# Antibody side chains at an acidic site on the DNA ligase D phosphoesterase domain

The site posed a mixed chemical problem, with hydrophobic side chains interspersed among acidic ones along several strands and a neighbouring loop. A binder had to cover the greasy patches while leaving carboxylates and exposed backbone with hydrogen-bond partners or access to water. The target was a bacterial DNA ligase D 3'-phosphoesterase domain-containing protein, and the binder was an antibody Fv.

Target sequence: MSGMRSSFVLKRHRTNNPHYDLIFNVGSGFKAWIFPNRLPSISGERALAIESEGAIDVSETEVRDEYGIGDTEVIDMGDCYINGIKESKIEFEANGNLLEGSFIFLVPGWGRFSKKRQWVLIKR

Starting design: VH: QVQLVESGGGVVQPGRSLRLSCAASGFNFKFHDMHWVRQAPGKGLEWVAVMSRKGNSKDYVDSVKGRFTISRDNSKNTLYLQMNRLRAEDTAVYYCARAGIIVDPSSSGIYQGGMDVWGQGTTVTVSS VL: DIQMTQSPSSLSASVGDRVTITCRASQGINLKVGWYQQKPGKAPKRLIYAASNLQSGVPSRFSGSGSGTEFTLTISSVQPEDFVTYYCLQEFNTRQTFGGGTKVEIK

Predicted complex (target, then binder):
């Protein structure tokens, strides 16, 4: 499958376990990834992501986790164009404010051994 | 804390104008569509207008088209409603509301839907 | 415009009763309905979004169901604070429409 328009939302979680969520519509449904660190912004940068279940309401501003109540906020959203999608690889272009440019998102060989699949997001 | 605070309400004669403001804080205002909703005394809720997050699209309930203008200034985190040629039936509490950002599994998109944060309202009374 | 016919306009219930409120849309709107609670003198508060999803912080006794044209808000065991007014909202298109409201009164 190649060439489809889509959209994304990027959330920042300021909880006791701070991270970012990328929610990404892949045509047949939503996928979500947790980024322990910031997403790549410069060509060649890489970021680790952990596959998670998608959120339905991404606009909530307070969340409760095992460590208490913390804040979340939407920090980016935009259109994207998926050039190619496979079970463990997604190639896309995004036109957000923070997530901007061309990207490869893939599961490396070592990323299959965790309880949740681990991905690497690479800015081209 | 996420907050919306309306201002600019008052008592005015028919045919006059008022400008409502809604100051937003505690969230990234520029990512949300924004709404005005009104409630006449003893009546239900009536949607009045929507302004898209980028400021390039808007719509109104038919009863206010041509008289009301919704606008926003993302640099000031503020939504506005310019109300011209006010009528007695415009008498209401006016609420500012933030659209939710919803990922709908049954559709192919992320959309701006509903109203997940509301202000406490500002009262407009139009009487002679 | 999409009309939302909300019923009943009022109902009476005792604490602990199961309460059901219905909205019917004049056309198919998929799952694009929200449910709102309004206490007297206060701004509305969203309870349910996308027909069946509970807003964070809302008690689990509230639930929503339906798709297409018919939607239901249910309160499984009404509490004293629930005797207030409820509205549905269609969010299918840019011109959104509230139902007429349902006042839940103590019997």
């Amino acid at each position: 499958m190649s060439g489809m328009r889509s959209s994304f939302v990027l959330k920042r979680h300021r909880t006791n376990n701070p991270h970012y969520d990328l929610i990404f519509n892949v045509g047949s449904g939503f996928k979500a990834w947790i980024f322990p660190n910031r997403l790549p912004s410069i060509s060649g940068e890489r970021a680790l992501a952990i596959e998670s279940e998608g959120a339905i309401d991404v606009s909530e501003t307070e969340v409760r986790d095992e460590y208490g109540i913390g804040d979340t906020e939407v920090i980016d959203m935009g259109d994207c164009y998926i050039n190619g999608i496979k079970e463990s690889k997604i190639e896309f272009e995004a036109n957000g404010n923070l997530l901007e440019g061309s990207f490869i998102f893939l599961v490396p060989g070592w990323g299959r051994f965790s309880k949740k699949r681990q991905w690497v997001l690479i800015k081209r | 804390q996420v907050q919306l605070v309306e201002s600019g309400g008052g008592v005015v004669q028919p045919g006059r104008s008022l400008r409502l403001s809604c100051a937003a804080s505690g969230f990234n205002f520029k990512f949300h569509d924004m709404h005005w909703v009104r409630q006449a005394p003893g009546k239900g809720l009536e949607w009045v207008a929507v302004m898209s997050r980028k400021g390039n699209s808007k719509d109104y309930v038919d009863s206010v088209k041509g008289r009301f203008t919704i606008s926003r200034d993302n640099s000031k985190n503020t939504l506005y409603l310019q109300m011209n040629r006010l009528r007695a039936e415009d008498t209401a509490v006016y609420y500012c509301a933030r659209a939710g950002i919803i990922v709908d599994p049954s559709s192919s998109g992320i959309y701006q839907g509903g109203m997940d944060v509301w202000g406490q309202g500002t009262t407009v009374t139009v009487s002679s | 415009d999409i009309q939302m016919t909300q019923s009943p306009s009022s109902l009476s219930a005792s604490v602990g009763d199961r309460v059901t409120i219905t909205c019917r849309a004049s056309q198919g709107i998929n799952l694009k309905v929200g449910w709102y609670q309004q206490k007297p003198g206060k701004a509305p508060k969203r309870l349910i979004y996308a027909a069946s999803n509970l807003q964070s912080g809302v008690p689990s006794r509230f639930s929503g169901s339906g798709s297409g044209t018919e939607f239901t808000l249910t309160i499984s065991s009404v509490q004293p604070e629930d005797f207030v007014t409820y509205y549905c909202l269609q969010e299918f298109n840019t011109r959104q429409t509230f139902g007429g409201g349902t006042k839940v009164e103590i019997k």

All structures and binding outcomes here were computational predictions, untested by experiment. Antibody residues are marked HC (heavy chain) or LC (light chain) and numbered sequentially along each chain; unmarked residues belong to the target.

In the starting model, CDR-H3 ran along the loop from Ile56 to Ser59, and CDR-H1 lay against the strand from Glu73 to Met77. LC Arg46 formed a salt bridge with Asp57. Each step was built on the best design so far and compared with it.

## Step 1: HC arginine 53 to tryptophan, HC serine 108 to tyrosine, LC tyrosine 49 to phenylalanine

With these three changes, computed binding went up, and all were kept. In CDR-H2, HC Trp53 rested on Met77 as the arginine had, plausibly offering the methionine a broader nonpolar surface. Framework LC Phe49 still covered Ile56 and Asp57. However, HC Tyr108 in CDR-H3 lost the serine's backbone hydrogen bond to Asn25, and LC Ser56 lost one to Glu60, so the contacts did not readily explain the gain.

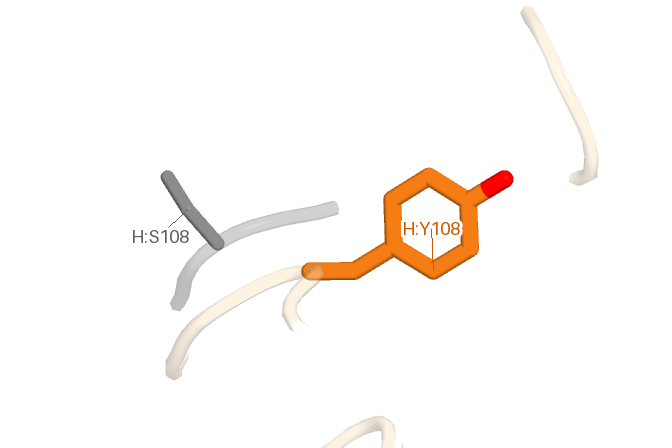
HC serine 108 to tyrosine, with the old binder laid onto the new pose, the old side chain gray and the new one orange; target residues, blue elsewhere, are too distant to appear. Here and below, any dashes link polar atoms that lie close in one sampled model; the discussion ignores those that don't recur across predictions.

## Step 2: HC alanine 99 to glutamine, HC isoleucine 101 to leucine, HC glycine 109 to phenylalanine

This CDR-H3 variant was predicted to bind far worse and was dropped. It could not be placed reliably on the target. Previously, HC Ile101 had paired backbones with Val58 and nestled against Val58, Ser59 and Met77, while HC Ala99 grazed Ser59 and HC Gly109 grazed Phe30. Enlarging both small residues may have crowded the loop.

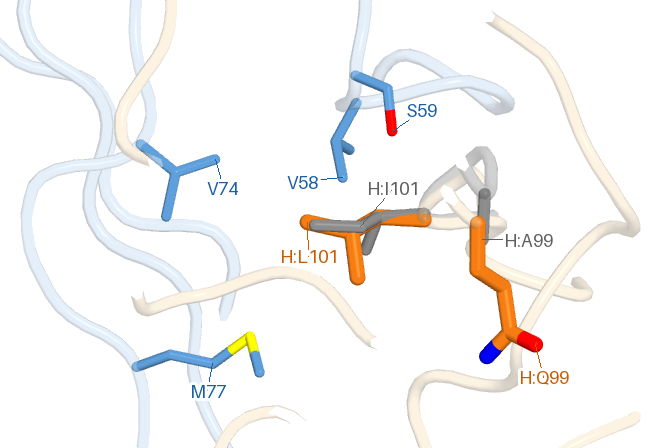
HC isoleucine 101 to leucine and HC alanine 99 to glutamine, with Val58, Ser59, Val74 and Met77.

## Step 3: HC tryptophan 53 to isoleucine, HC alanine 99 to valine, LC asparagine 53 to methionine

A large predicted loss followed, and the changes were discarded. HC Ile53 only brushed Met77, and HC Val99 lost the alanine's faint contact with Ser59. In CDR-L2, LC Met53 stayed against Ile56, while HC Pro105 picked up Phe30. Poorer coverage of Met77 was one possible cause.

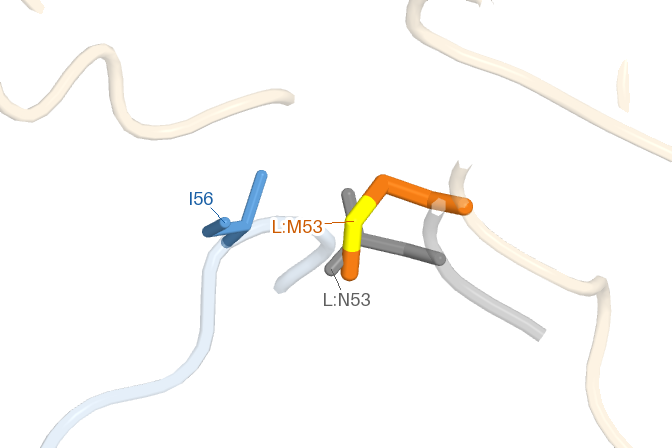
LC asparagine 53 to methionine, beside Ile56.

## Step 4: HC asparagine 28 to tyrosine, HC proline 105 to glutamine, LC phenylalanine 49 to tyrosine

Computed binding fell sharply, so this set was left behind. The modelled complex was too uncertain to read. HC Asn28 in CDR-H1 had hydrogen-bonded to the Val74 backbone, which a long tyrosine might not manage. HC Pro105 had no persistent contact but may have stiffened CDR-H3. The LC change simply restored the starting residue beside Ile56 and Asp57.

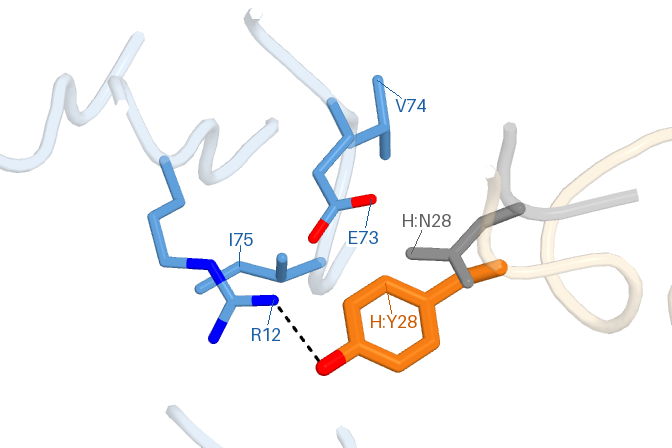
HC asparagine 28 to tyrosine, with Arg12, Glu73, Val74 and Ile75.

## Step 5: HC phenylalanine 31 to tyrosine, HC tyrosine 108 to glycine

The pair brought a predicted gain and was carried forward. In CDR-H1, HC Tyr31 kept the ring's contacts from Val74 to Met77 and added hydrogen bonds to Asn97 and the Ile75 backbone. A hydroxyl suits such a spot, where nonpolar surface borders polar groups. HC Gly108 lightly approached Asn25, Gly29 and Phe30, and HC Ile101 gained backbone pairing with Ser59. Either change could have contributed.

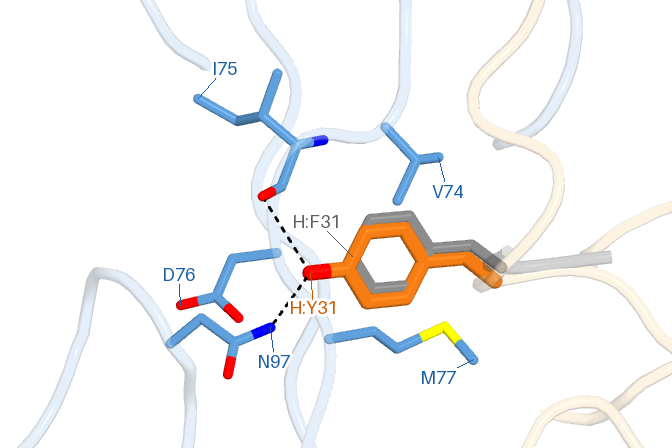
HC phenylalanine 31 to tyrosine, with Val74, Ile75, Asp76, Met77 and Asn97.

## Step 6: HC tyrosine 31 to asparagine, HC proline 105 to isoleucine

These changes were predicted to weaken binding greatly and were not retained. No dependable binding geometry emerged. Asparagine can hydrogen-bond, but it probably lacked the reach and surface of HC Tyr31 along the strand. The proline, which by then lay against Ile56, was removed too.

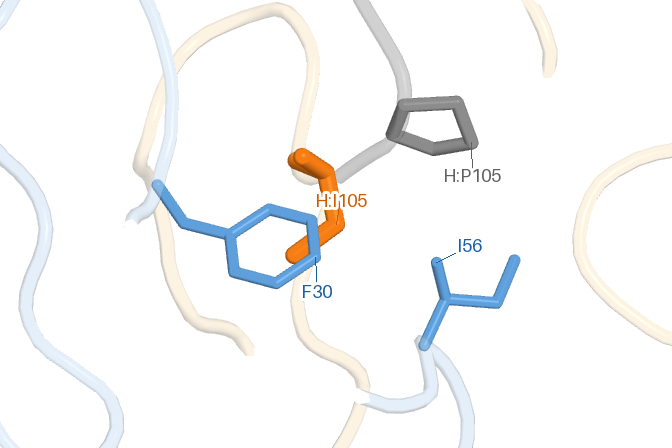
HC proline 105 to isoleucine, laid onto the earlier design's pose, with Phe30 and Ile56.

## Step 7: HC tyrosine 31 to arginine, HC isoleucine 110 to valine

Computed binding went down steeply, and the best design so far stood. The variant's placement was again uncertain. Although Asp76 was nearby, a flexible cation may have been a poor substitute for the ring. In CDR-H3, valine also shortened a side chain that had leaned on Ser7, Phe8 and Val9.

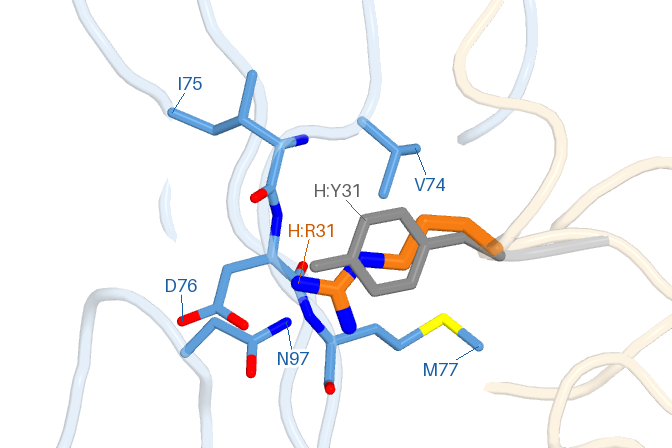
HC tyrosine 31 to arginine, laid onto the earlier design's pose, with Val74, Ile75, Asp76, Met77 and Asn97.

## Step 8: HC isoleucine 102 to leucine, HC serine 107 to glutamine

This CDR-H3 pair was predicted to bind worse and was set aside. HC Leu102 traded a glancing contact with Ile56 for contact with Asp57, and HC Gln107 lost the serine's light touch on Asn25, Gly27 and Gly29. Putting hydrocarbon against a carboxylate may have carried a cost, though HC Asn28 regained a hydrogen bond to Glu73 seen in the starting model.

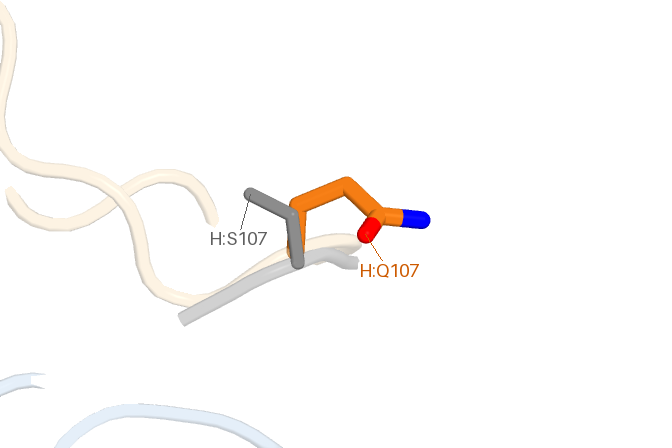
HC serine 107 to glutamine, with no target residue near enough to draw.

## Step 9: HC asparagine 56 to aspartate, LC phenylalanine 49 to leucine

Together these changes raised computed binding, giving a new best design so far. HC position 56, in CDR-H2, had no lasting contact with the target before or after. LC Leu49 stayed against Asp57 but gave up Ile56. HC Asn28 bonded to Glu73, but it had also done so in step 8, leaving the gain without a clear explanation.

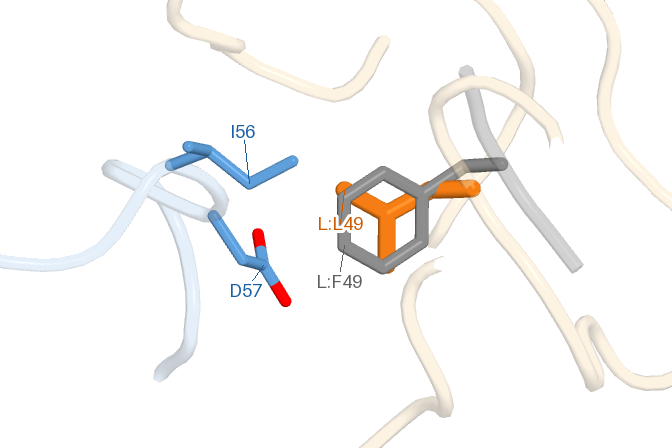
LC phenylalanine 49 to leucine, with Ile56 and Asp57.

## Step 10: LC leucine 49 to histidine, LC glutamine 55 to tyrosine

The predicted loss was large, and neither change was adopted. LC His49 reached both Ile56 and Asp57. In CDR-L2, LC Tyr55 lay against Glu60, whereas the glutamine had skimmed Asp57. HC Gly108 also gained a backbone hydrogen bond to Asn25. The added contacts did not account for the loss, although the rings may have shielded the acidic loop from water.

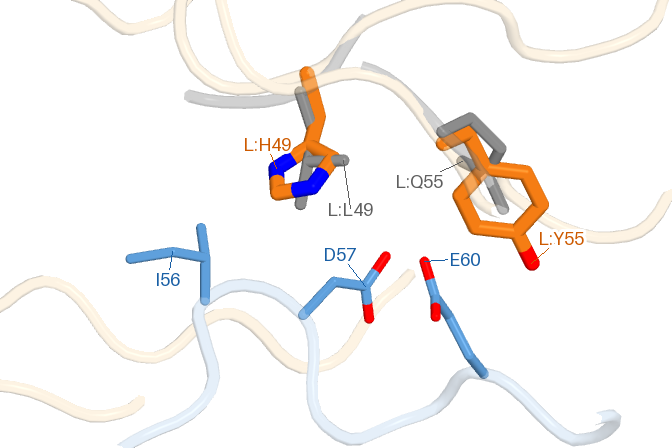
LC leucine 49 to histidine and LC glutamine 55 to tyrosine, with Ile56, Asp57 and Glu60.

## Step 11: HC aspartate 116 to leucine, LC asparagine 53 to tyrosine

Computed binding stayed about level, and the changes were not taken up. In CDR-H3, HC Asp116 had hydrogen-bonded to Ser59 while sitting near the like charge of Asp57. Leucine removed both the repulsion and the bond, and merely rested on Ser59. LC Tyr53 kept the Ile56 contact, and LC Gln55 gained a hydrogen bond to Asp57. These effects may have cancelled.

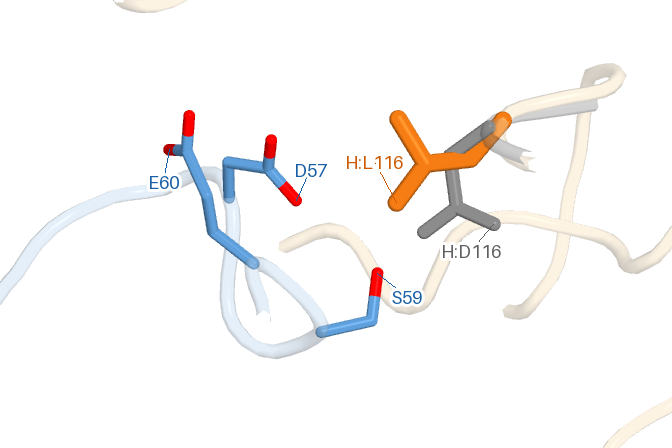
HC aspartate 116 to leucine, with Asp57, Ser59 and Glu60.

## Step 12: HC tryptophan 53 to phenylalanine, HC isoleucine 101 to leucine

Though chemically conservative, this pair was predicted to bind much worse and was dropped. HC Phe53 still met Met77, with a smaller ring. HC Leu101 kept the isoleucine's packing partners but lost backbone pairing with Ser59. Isoleucine's beta branch favors extended backbone and may have supported that pairing.

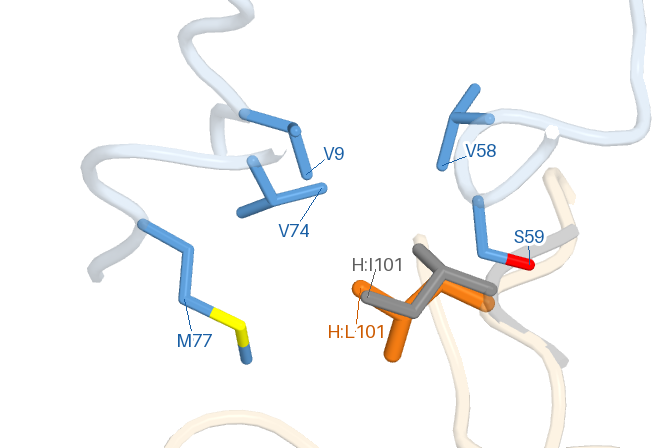
HC isoleucine 101 to leucine, with Val9, Val58, Ser59, Val74 and Met77.

## Step 13: HC tyrosine 31 to arginine, HC arginine 98 to alanine, HC glycine 109 to asparagine

The trio produced a steep predicted loss and was discarded. Without a trustworthy model, only the earlier contacts offered clues. The changes removed the tyrosine ring from the strand and the CDR-H3 arginine that bonded to the Ser59 backbone, and they enlarged a glycine close to Asn25. Any of these could have mattered.

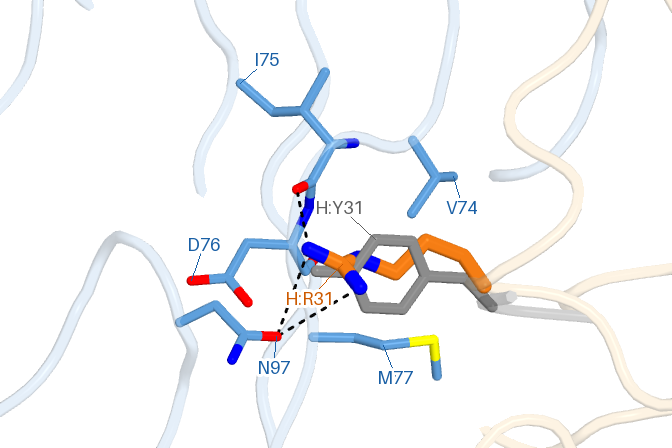
HC tyrosine 31 to arginine, with Val74, Ile75, Asp76, Met77 and Asn97.

## Step 14: HC asparagine 28 to threonine, HC tryptophan 53 to tyrosine

Computed binding went down, leaving the best design so far unchanged. HC Thr28 preserved hydrogen bonds to Glu73 and the Val74 backbone, though not the packing against Glu73. HC Tyr53 scarcely reached Met77, HC Ile101 lost Met77, and HC Pro105 lost Ile56. Looser nonpolar contact seemed the likelier cause.

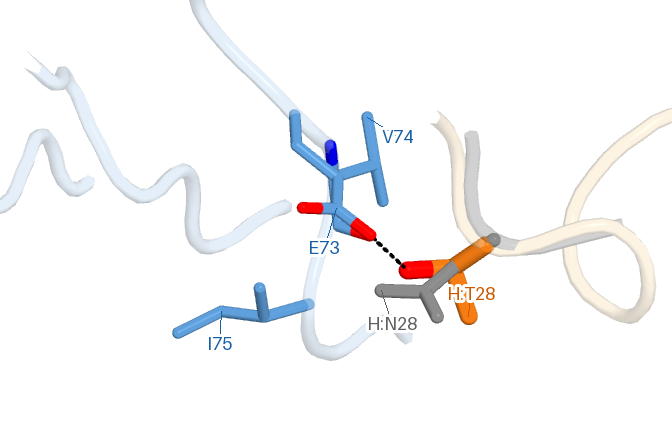
HC asparagine 28 to threonine, with Glu73, Val74 and Ile75.

## Step 15: HC tyrosine 31 to phenylalanine, HC tryptophan 53 to tyrosine, HC glycine 108 to serine

This variant was predicted to bind far worse and was not kept. HC Phe31 covered the same strand but lost the bonds to Ile75 and Asn97, and HC Asn28 lost its bond to Glu73. HC Tyr53 contacted Met77, and HC Ser108 made a backbone hydrogen bond to Asn25. Reversing both step 5 positions to their starting residues was consistent with a role for the HC Tyr31 hydroxyl, without isolating it.

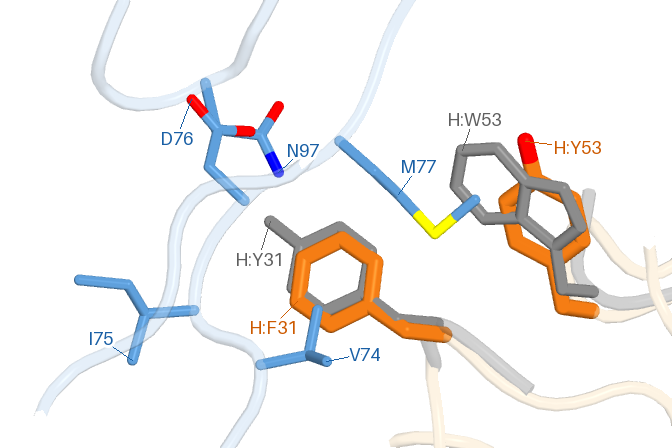
HC tyrosine 31 to phenylalanine and HC tryptophan 53 to tyrosine, with Val74, Ile75, Asp76, Met77 and Asn97.

## The resulting design

The overall best came from step 9. It had a confidently modelled interface and was predicted to bind far better than the start, differing at HC Tyr31, HC Trp53, HC Asp56, HC Gly108 and LC Leu49.

Final design: VH: QVQLVESGGGVVQPGRSLRLSCAASGFNFKYHDMHWVRQAPGKGLEWVAVMSWKGDSKDYVDSVKGRFTISRDNSKNTLYLQMNRLRAEDTAVYYCARAGIIVDPSSGGIYQGGMDVWGQGTTVTVSS VL: DIQMTQSPSSLSASVGDRVTITCRASQGINLKVGWYQQKPGKAPKRLILAASNLQSGVPSRFSGSGSGTEFTLTISSVQPEDFVTYYCLQEFNTRQTFGGGTKVEIK

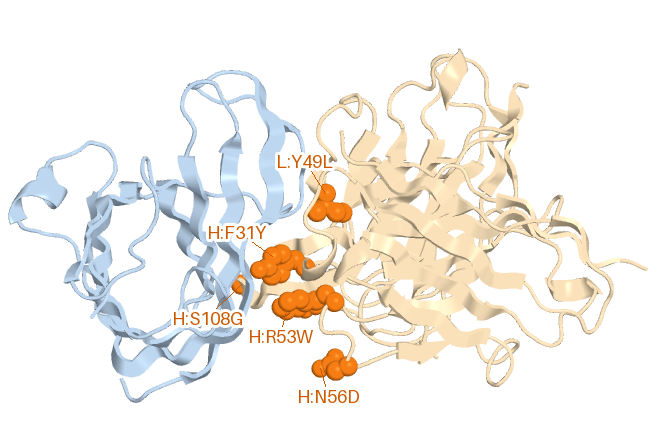
The whole final complex, with the target pale blue, the binder pale orange and side chains that differ from the start as orange spheres.

## What the target wanted from a binder

Because changes always came in groups, single-position preferences remained inferences. Along the strand from Glu73 to Met77, the predictions favored a small hydrogen-bonding residue at HC 28, a ring with a hydroxyl at HC 31 and a broad tryptophan at HC 53.

Along the loop from Ile56 to Ser59, they favored backbone pairing through beta-branched HC Ile101 and HC Val103. HC Pro105 and HC Ile110 added nonpolar contacts, and HC Arg98 bonded to the Ser59 backbone. At the acidic residues, the final model had salt bridges from LC Arg46 to Asp57 and from HC Lys54 to Asp79, though neither position was varied.

The predictions disfavored sets that replaced HC Tyr31, shrank HC Trp53, removed HC Pro105, or enlarged HC Ala99 or HC Gly109. Extra contacts alone were a poor guide, so the safer choice was to preserve backbone pairing and keep Met77 covered.